A surface that mixes charged and greasy side chains poses an awkward chemical problem. A binder has to cover the hydrophobic patches, yet each polar group it buries loses its water and needs a new partner. The site considered here, on integrase, is such a surface, formed mostly by helices with some help from loops.

The target sequence is: MHAEVPTIPPVINVDAELDHWRRQHADGALPHNSFGSYVPWIKFACDSLITQPRASNAQRDEMFQTQYALQIMPRLSESQAREFVDRCWQHVYQTSPVRLQDAPRLRA

The starting binder is an antibody Fv: VH: QVQLVQSGAEVKKPGASVKVSCKAFGYSFTYSYVHWVRQAPGQGLEWVGWIFIYNGNTNYAQKFQGRVTMTRDTSISTAYMELSRLRSDDTAVYYCARGGFSIGDIIIWGQGTMVTVSS VL: DIQMTQSPSSVSASVGDRVTIACRASESITYQLNWYQQRPGKAPQLLIYAFEYLQSGVPSRFSGSGSGTDFTLTINSLQPEDFATYYCQQGLRSPVTFGGGTKLEIK

Computed backbone of the complex, before any changes:
């Protein structure tokens, strides 16, 4: 029997994630587009984890497809956007001060 | 691709209720916030509230607490806003507007529904 | 609640002019400010998100800047279609709040 430890809800800081990816973009790590092309996807990745931390991989696919359909004039192709979102989800998970026990794994 | 189409204009007397519909066309309706925002003639935008479609959770501006109800019917991709105990200063265009997963992202707006409250 | 104060409430300008519109939040909203354009008789349309990034399809004569509490929208070389009302909006938390609007009129 292990002792009950208070679980602090995970803190996801959208502004910190924006700063991280802004630095990555400035360093040339994000190909082919202005940083503005990635901003909606950074926000989406953070907010999907905040609102649906227990989403299955199938639910995350649906959430991504829903968000992509909202793009009036897409700046990224669907595959480019999904690949970037997967990187964002992975980065949030790896840098969370409290592990998201029920968050789906986002890397292959 | 995503489009919001609202119900037609309404004329109401003070004390009545109005229910405005907002039908979404396009991809999945489920994982999004729908906001309701009104604009009185010649005035600015005033946020009424949001509904998160997946679970039906709502958040209303304090000014509308107790008078507004937001609902949805996912089977027909439609959100609703009902405002009760109408008064003349409720005369406005009522917009529905859709964001994604972020509460603050308002991306696509419906065409608006004029609600006129007069005796 | 986060109060959004926009100035000026109206401005008269000519085609080709440069116009600057200010928006102030009552507390820091960091990156989470949007700008909307509303043409007469139409619904608002998203113009700028995260205070400085143009929505796809928006002409480059529009730009946003600012930080924390103080933000500006700049329109360089005004065109006839730019005569509209502009709103800022904070996206940080509920209740969602808008600025009072700035009506840009032809001189």
């Amino acid at each position: 029997m292990h002792a009950e430890v208070p679980t602090i809800p995970p803190v996801i800081n959208v502004d910190a994630e924006l700063d991280h990816w802004r630095r990555q973009h400035a360093d040339g790590a994000l190909p082919h587009n202005s940083f503005g092309s990635y901003v909606p996807w950074i926000k989406f990745a953070c907010d999907s984890l905040i609102t649906q931390p227990r989403a299955s991989n199938a639910q995350r696919d649906e959430m991504f497809q829903t968000q992509y359909a909202l793009q009036i004039m897409p700046r990224l192709s669907e595959s480019q956007a999904r690949e970037f979102v997967d990187r964002c989800w992975q980065h949030v998970y790896q840098t969370s001060p409290v592990r998201l026990q029920d968050a789906p794994r986002l890397r292959a | 691709q995503v489009q919001l189409v609202q119900s037609g204009a309404e004329v109401k007397k003070p004390g009545a209720s109005v229910k405005v519909s907002c039908k979404a066309f396009g991809y999945s309706f489920t994982y999004s916030y729908v906001h309701w925002v009104r604009q009185a003639p010649g005035q600015g935008l005033e946020w009424v509230g949001w509904i998160f479609i997946y679970n039906g959770n709502t958040n209303y501006a304090q000014k509308f607490q107790g008078r507004v109800t937001m609902t949805r019917d996912t089977s027909i991709s439609t959100a609703y806003m009902e405002l009760s105990r109408l008064r003349s200063d409720d005369t406005a265009v009522y917009y529905c507007a859709r964001g994604g997963f972020s509460i603050g992202d308002i991306i696509i707006w419906g065409q608006g529904t004029m609600v006129t409250v007069s005796s | 609640d986060i109060q959004m104060t926009q100035s000026p409430s109206s401005v008269s300008a000519s085609v080709g002019d440069r116009v600057t519109i200010a928006c102030r939040a009552s507390e820091s909203i960091t990156y989470q400010l949007n700008w909307y354009q509303q043409r007469p008789g139409k619904a608002p349309q998203l113009l700028i998100y995260a205070f400085e990034y143009l929505q796809s399809g928006v002409p480059s004569r529009f730009s946003g800047s600012g930080s924390g509490t103080d933000f500006t929208l700049t329109i360089n070389s005004l065109q006839p279609e730019d005569f509209a009302t502009y709103y800022c909006q904070q996206g940080l938390r509920s209740p969602v709040t808008f600025g009072g609007g700035t009506k840009l009129e032809i001189k």

Heavy and light chain residues carry the prefixes H: and L:, and target residues have none. Numbering is sequential along each chain and follows no antibody scheme. Every structure and outcome below is a computed prediction, untested by experiment.

At the start, the heavy chain lies against target residues from K43 to L70, while the light chain meets D15 to R22, F35 to P40 and a loop bearing M73 and R75. Each mutant is made from, and compared with, the best design so far, called the reference.

The first mutant combines H:F101Y and H:S102T, and is predicted to be damaging. In the reference's CDR-H3, H:F101 rests against F44, D47 and M63, and H:S102 hydrogen bonds to D47. The mutant cannot be placed reliably on the target. An extra hydroxyl or methyl group may crowd this spot, but the two effects cannot be separated.

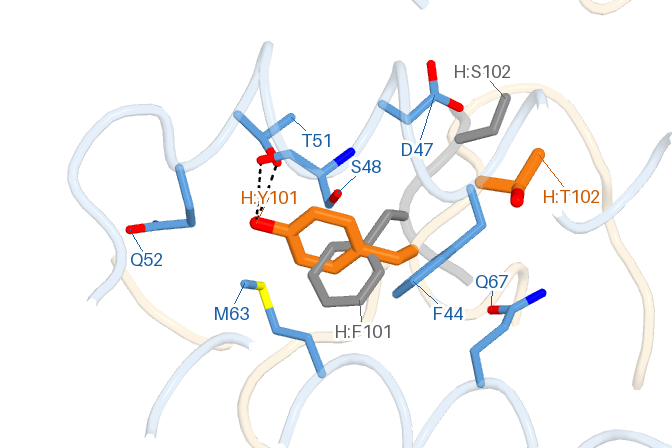
H:F101Y and H:S102T near F44, D47 and M63, with old side chains in gray, new ones in orange and target residues in blue. The close-ups each come from a single predicted structure, whose polar contacts are dashed; the text follows the consensus of the predictions, so the two can differ.

H:S28I with H:Y31K is also predicted to be damaging. These CDR-H1 edits remove a serine that hydrogen bonds to E62 and a ring that lies against Q52, E62 and M63, and no dependable binding mode emerges. Lysine might seem a natural partner for E62, but any such attraction apparently fails to repay what the pair gives up.

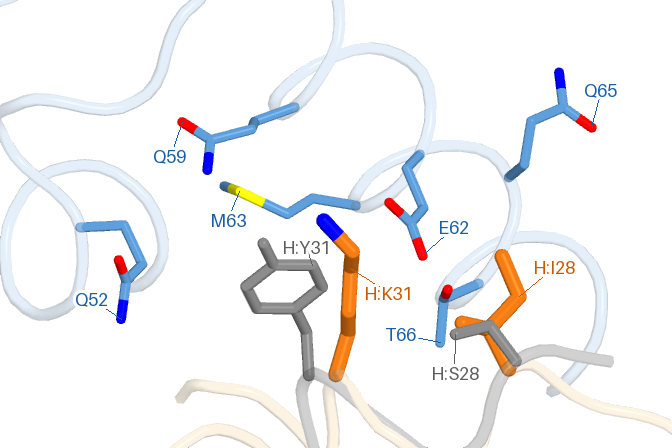
H:S28I and H:Y31K near E62, M63 and T66, with the mutant laid onto the earlier design's pose.

The pairing of H:T30N and H:F52E is predicted to be strongly advantageous. H:F52, in CDR-H2, only grazes Q52, whereas the glutamate forms a salt bridge with R107. In CDR-H1, H:T30 brushes E62 and the asparagine has no lasting contact. Elsewhere, H:Y33 gains a hydrogen bond to D47, and K43 gains packing from H:F101 and a hydrogen bond from the L:Y31 backbone. Trading an underused ring for a complementary charge is a plausible cause, though neither edit is tested alone. Both are carried forward in the new reference.

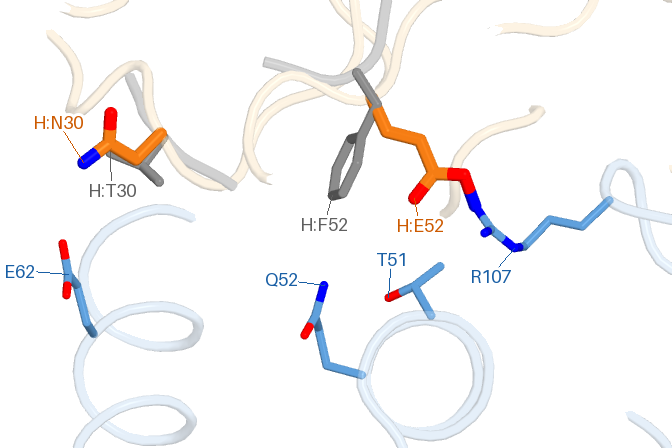
H:T30N and H:F52E with target residues Q52, E62 and R107.

H:S28G is predicted to be advantageous. By now this CDR-H1 serine simply leans on T66, and glycine keeps only a trace of that contact. Its neighbours gain, however: H:Y27 settles against Q65 and A69, and H:Y31 against T66. Removing the side chain, or freeing the backbone, may let the loop fit the helix more closely. This mutant becomes the reference.

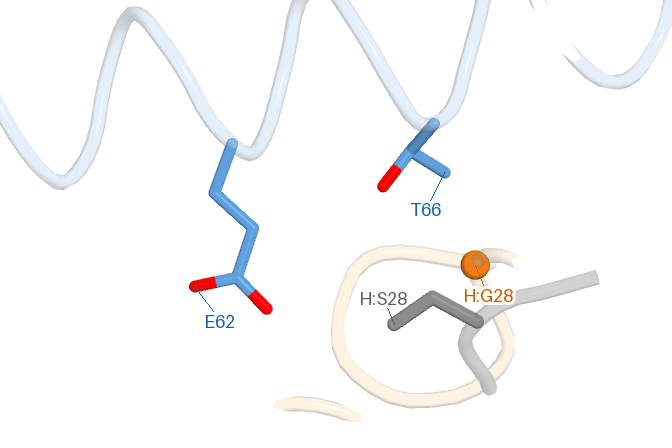
H:S28G beside target residues E62 and T66.

H:F101M is predicted to be damaging. In the current reference, the phenylalanine lies against P40 and K43, and its backbone hydrogen bonds to Q67 and the backbone of F44. Methionine instead packs among F44, D47, S48 and M63. H:S102 and L:T30 gain hydrogen bonds, but H:Y33 loses D47 and H:Y31 loses T66. The rigid ring may support an arrangement that also suits CDR-H1.

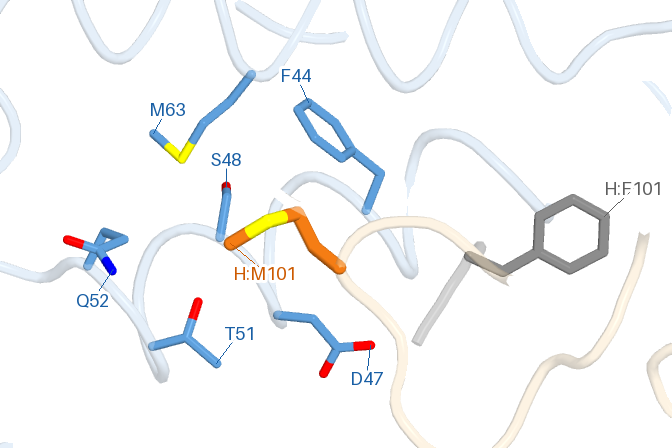
H:F101M near F44, D47, S48 and M63, with the old binder laid onto the new pose.

For L:Y31F, the predicted effect is severely damaging. This CDR-L1 tyrosine rests on D15 and L18, hydrogen bonds to D19 and R22, and reaches K43 through its backbone. With phenylalanine, the position of the Fv becomes uncertain. Only the hydroxyl has gone, which suggests that its bonds to these charged residues help anchor the light chain.

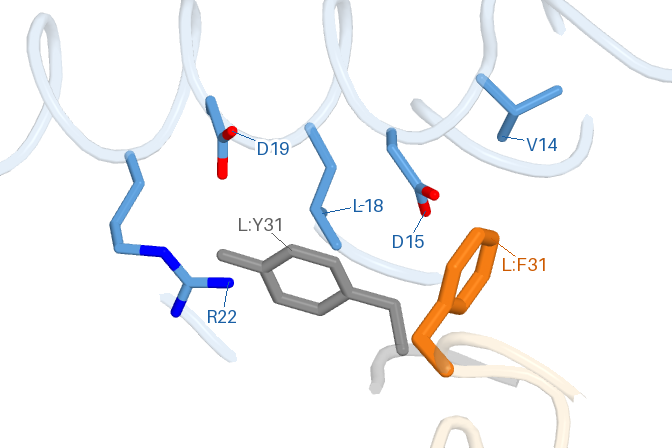
L:Y31F among target residues D15, L18, D19 and R22.

Together, H:N30D and H:S102H are predicted to be strongly damaging. Neither residue at H:30 holds on to the target. Where H:S102 touches D47, histidine hydrogen bonds to it and also meets K43. H:F101 gains packing too, while H:Y33 loses its bonds to D47 and T51. The bulkier histidine may disturb the fit, or the aspartate may be unwelcome near acidic E62. Either way, new contacts do not guarantee a better design.

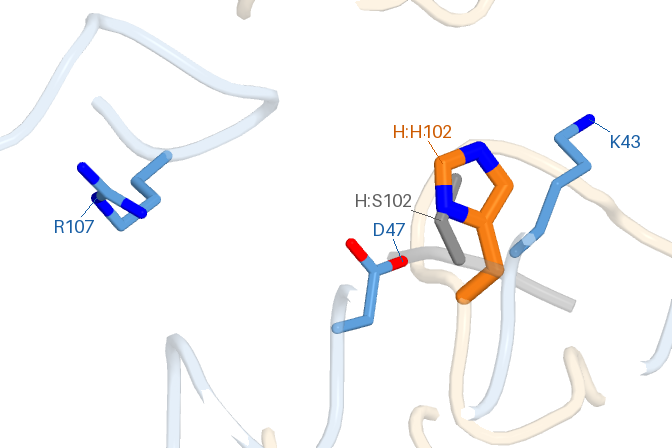
H:S102H with target residues K43, D47 and R107.

The mutant carrying H:Y31S and H:Y33F is predicted to be highly damaging. H:Y31 spans E62, M63 and T66, but serine reaches only T66. H:Y33 packs against and hydrogen bonds to D47 and T51, whereas phenylalanine makes no stable contact. In the light chain, bonds from L:Q32 to D15 and L:Y49 to R75 also disappear. Both edits strip contacts from CDR-H1, so neither can take the blame alone.

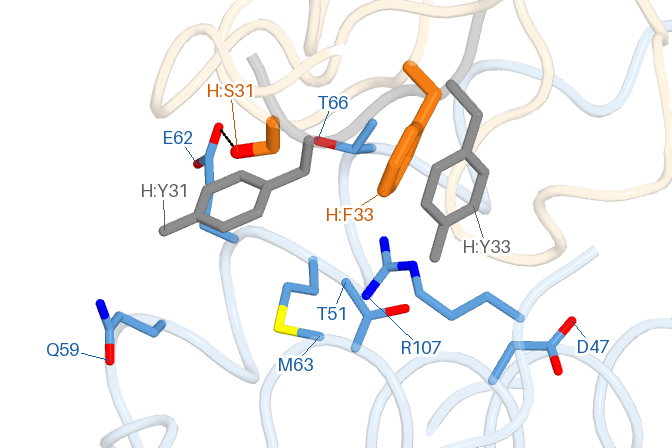
H:Y31S and H:Y33F near D47, T51, E62, M63 and T66.

Combining H:G28L with H:I103E is predicted to be severely damaging. H:G28 skims T66, while H:I103, in CDR-H3, lies against R107 and offers D47 a backbone hydrogen bond. The mutant yields no trustworthy complex. Leucine may undo the close fit that glycine allows, and glutamate, though it could pair with R107, would bring negative charge near D47.

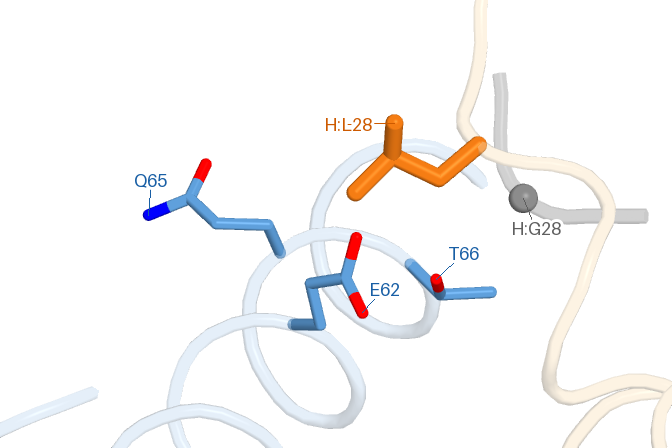
H:G28L beside target residues E62, Q65 and T66.

H:Y54L is predicted to be tolerated, with essentially no change. The CDR-H2 tyrosine sits against Q52 and hydrogen bonds to Q59, while leucine hardly reaches Q52. New hydrogen bonds, from H:E52 to Q52 and from L:S56 to the I72 backbone, may compensate. H:Y33 also loses its hold on D47 and T51, so that loss is not always costly. With no advantage, the edit is not kept.

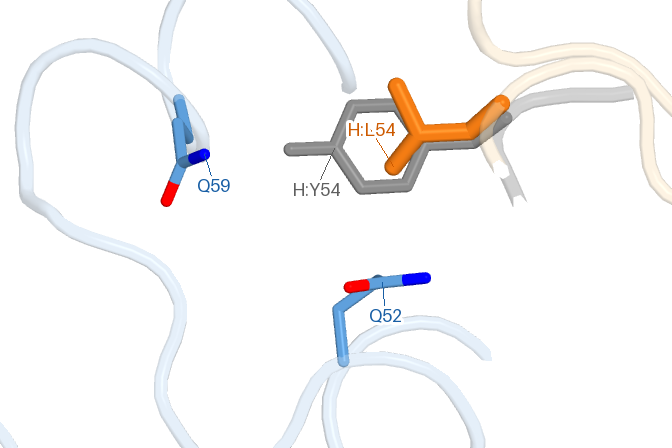
H:Y54L with target residues Q52 and Q59.

The edit L:Y49Q is predicted to be strongly damaging. Although it belongs to the framework, this tyrosine covers V39 and P40 and hydrogen bonds to R75 and the G36 backbone. The mutant finds no convincing orientation. Glutamine can form hydrogen bonds, but probably cannot replace a broad ring over a hydrophobic patch.

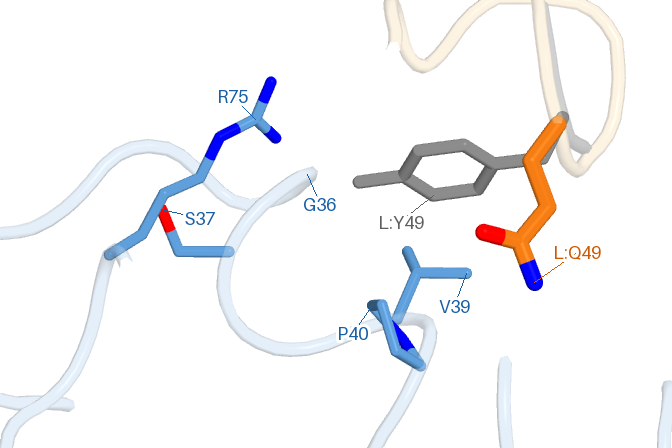
L:Y49Q near G36, V39, P40 and R75, with the mutant laid onto the earlier design's pose.

With H:G104Q, the predicted result is highly damaging. Neither glycine nor glutamine makes steady contact from this CDR-H3 position. H:S102 and L:T30 gain hydrogen bonds to D47 and D15 respectively, while H:Y33 lets go of D47 and T51. The tolerated H:Y54L shares that loss, so the contacts do not fully explain the result. The loop may need glycine's small size or backbone freedom.

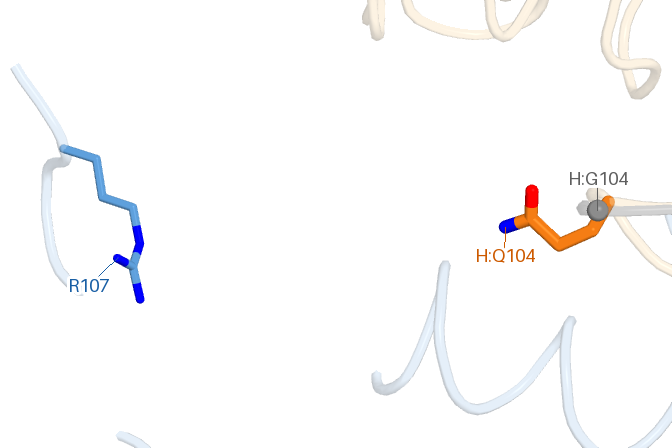
H:G104Q and target residue R107.

H:Y33F paired with L:G91A is predicted to be severely damaging. Without its hydroxyl, H:33 again leaves D47 and T51. L:91, in CDR-L3, has no regular target contact before or after. H:F101 shifts its packing from P40 and K43 to F44 and M63 and loses its backbone bond to F44, while H:I108 picks up I72. The missing hydroxyl is a suspect, but an indirect effect of the alanine cannot be excluded.

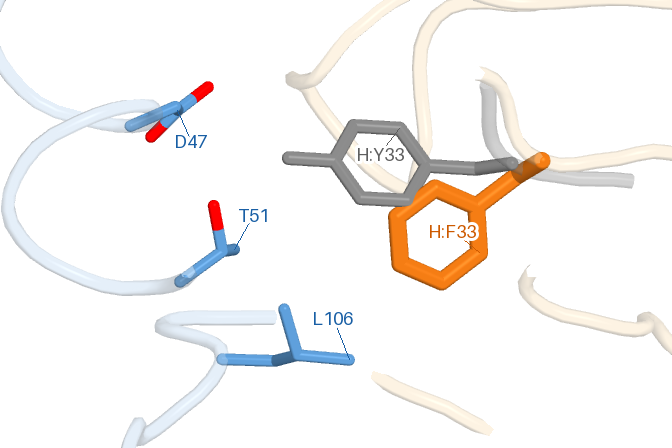
H:Y33F near target residues D47, T51 and L106.

The combination of H:F101L and L:Y53R is predicted to be strongly damaging. It removes the CDR-H3 ring from P40 and K43, along with a CDR-L2 tyrosine that covers F35, G36 and V39 and hydrogen bonds to R22. The new complex is too uncertain to read. Lost aromatic packing could contribute at either position, as could repulsion between the new arginine and R22.

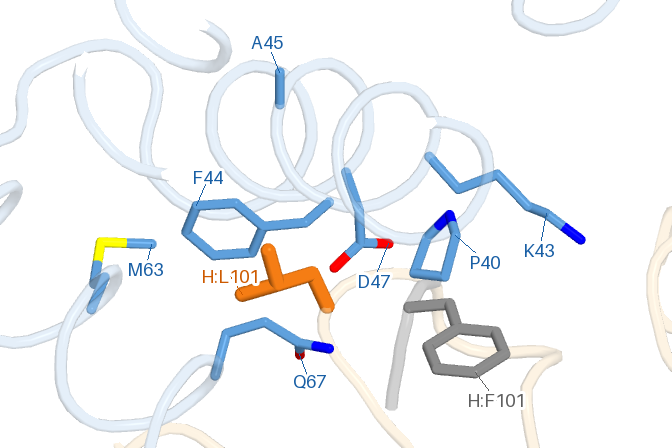
H:F101L near P40, K43, F44 and Q67, with the mutant laid onto the earlier design's pose.

L:Y31E is predicted to be highly damaging. The tyrosine's network with D15, L18, D19 and R22 gives way to a complex with no reliable geometry. Glutamate lacks the ring, cannot donate a hydrogen bond from its charged side chain, and is probably repelled by D15 and D19 despite the nearby R22.

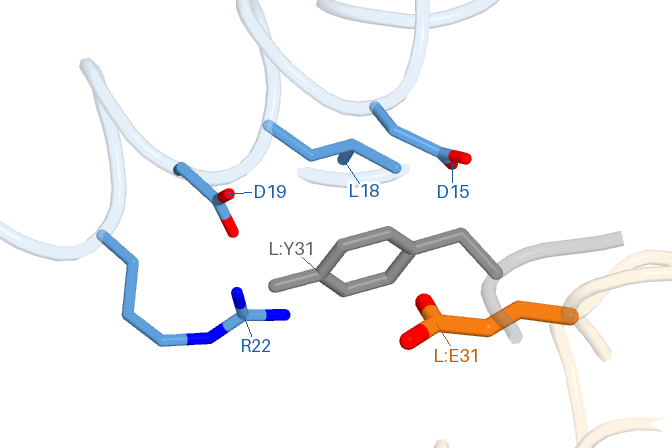
L:Y31E among target residues D15, L18, D19 and R22.

Making L:E52D and L:S94H together is predicted to be severely damaging. L:E52, in CDR-L2, forms a salt bridge with R22, while L:S94, in CDR-L3, has no consistent partner on the target. The mutant's placement is unresolved. Aspartate keeps the charge but may be too short for the bridge, although the histidine could also be responsible.

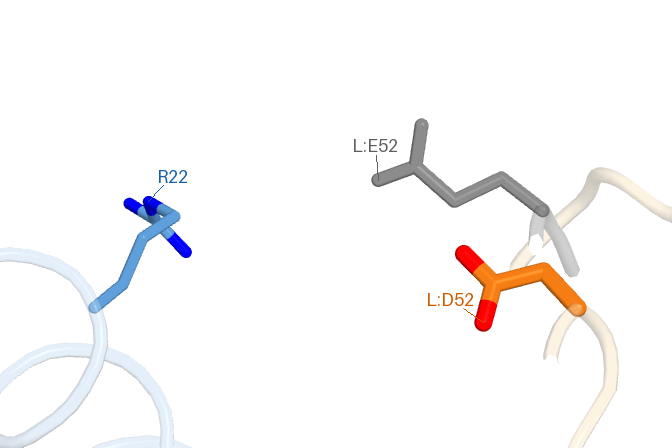
L:E52D beside target residue R22.

L:Y31L is predicted to be strongly damaging. Leucine preserves the packing against D15 and L18, but the hydrogen bonds to D19, R22 and K43 vanish, as do those from L:Q32 to D15 and H:Y33 to D47. Taken with phenylalanine and glutamate, this suggests that neither packing nor polarity suffices here, and that tyrosine suits the site by supplying both.

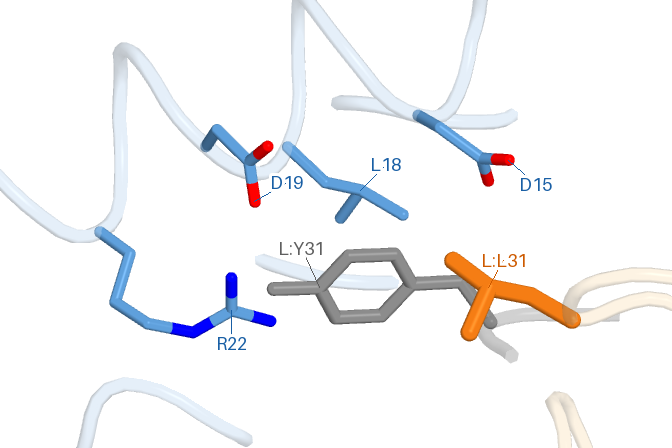
L:Y31L with target residues D15, L18, D19 and R22.

For H:I103P, the predicted effect is severely damaging. The isoleucine touches R107 and hydrogen bonds to D47 through its backbone, and the mutant has no well-defined binding mode. Proline has no amide hydrogen to donate and restricts the backbone, so it probably breaks that bond and may reshape CDR-H3.

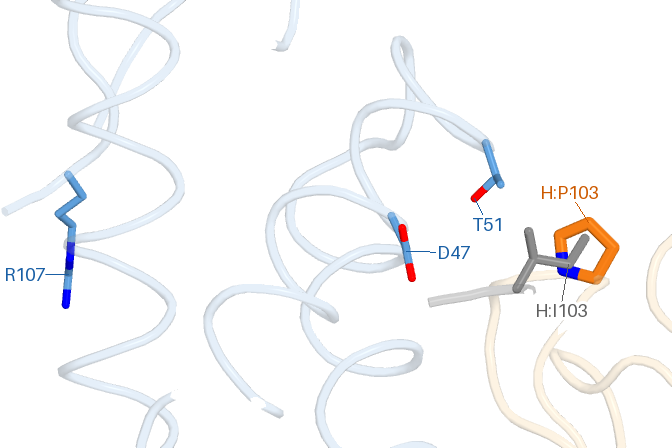
H:I103P near target residues D47, T51 and R107.

The best design overall carries H:S28G, H:T30N and H:F52E. Together these edits are predicted to be strongly advantageous over the start, and the interface is modelled with confidence.

Its sequence is: VH: QVQLVQSGAEVKKPGASVKVSCKAFGYGFNYSYVHWVRQAPGQGLEWVGWIEIYNGNTNYAQKFQGRVTMTRDTSISTAYMELSRLRSDDTAVYYCARGGFSIGDIIIWGQGTMVTVSS VL: DIQMTQSPSSVSASVGDRVTIACRASESITYQLNWYQQRPGKAPQLLIYAFEYLQSGVPSRFSGSGSGTDFTLTINSLQPEDFATYYCQQGLRSPVTFGGGTKLEIK

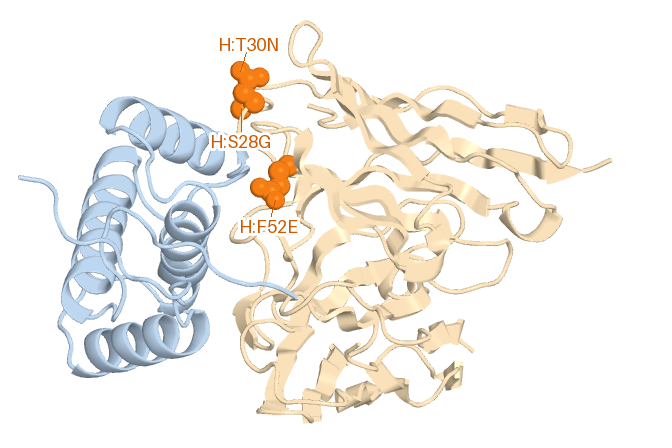
The whole final complex, with the target in pale blue, the binder in pale orange and side chains that differ from the start as orange spheres.

Against this target, the predictions favor tyrosines that pack and hydrogen bond at once. The clearest cases are L:Y31, against D15, L18, D19 and R22, and L:Y49, over V39 and P40. H:Y31, H:Y33, L:Y53 and the salt bridge from L:E52 to R22 also carry the modelled interface, though they are changed only in paired edits. H:54 is more forgiving and accepts leucine.

In CDR-H3, the predictions favor phenylalanine at H:101, a backbone at H:103 that can donate to D47, and glycine at H:104, with the unedited H:D105 pairing with K43. They also favor glycine at H:28, next to T66, and glutamate at H:52 together with asparagine at H:30, although the glutamate's bridge to R107 is not among the final model's main contacts. The changes to avoid are stripping rings or hydroxyls from the central aromatics, adding bulk or proline in the middle of CDR-H3, and placing a charge beside a like charge on the target.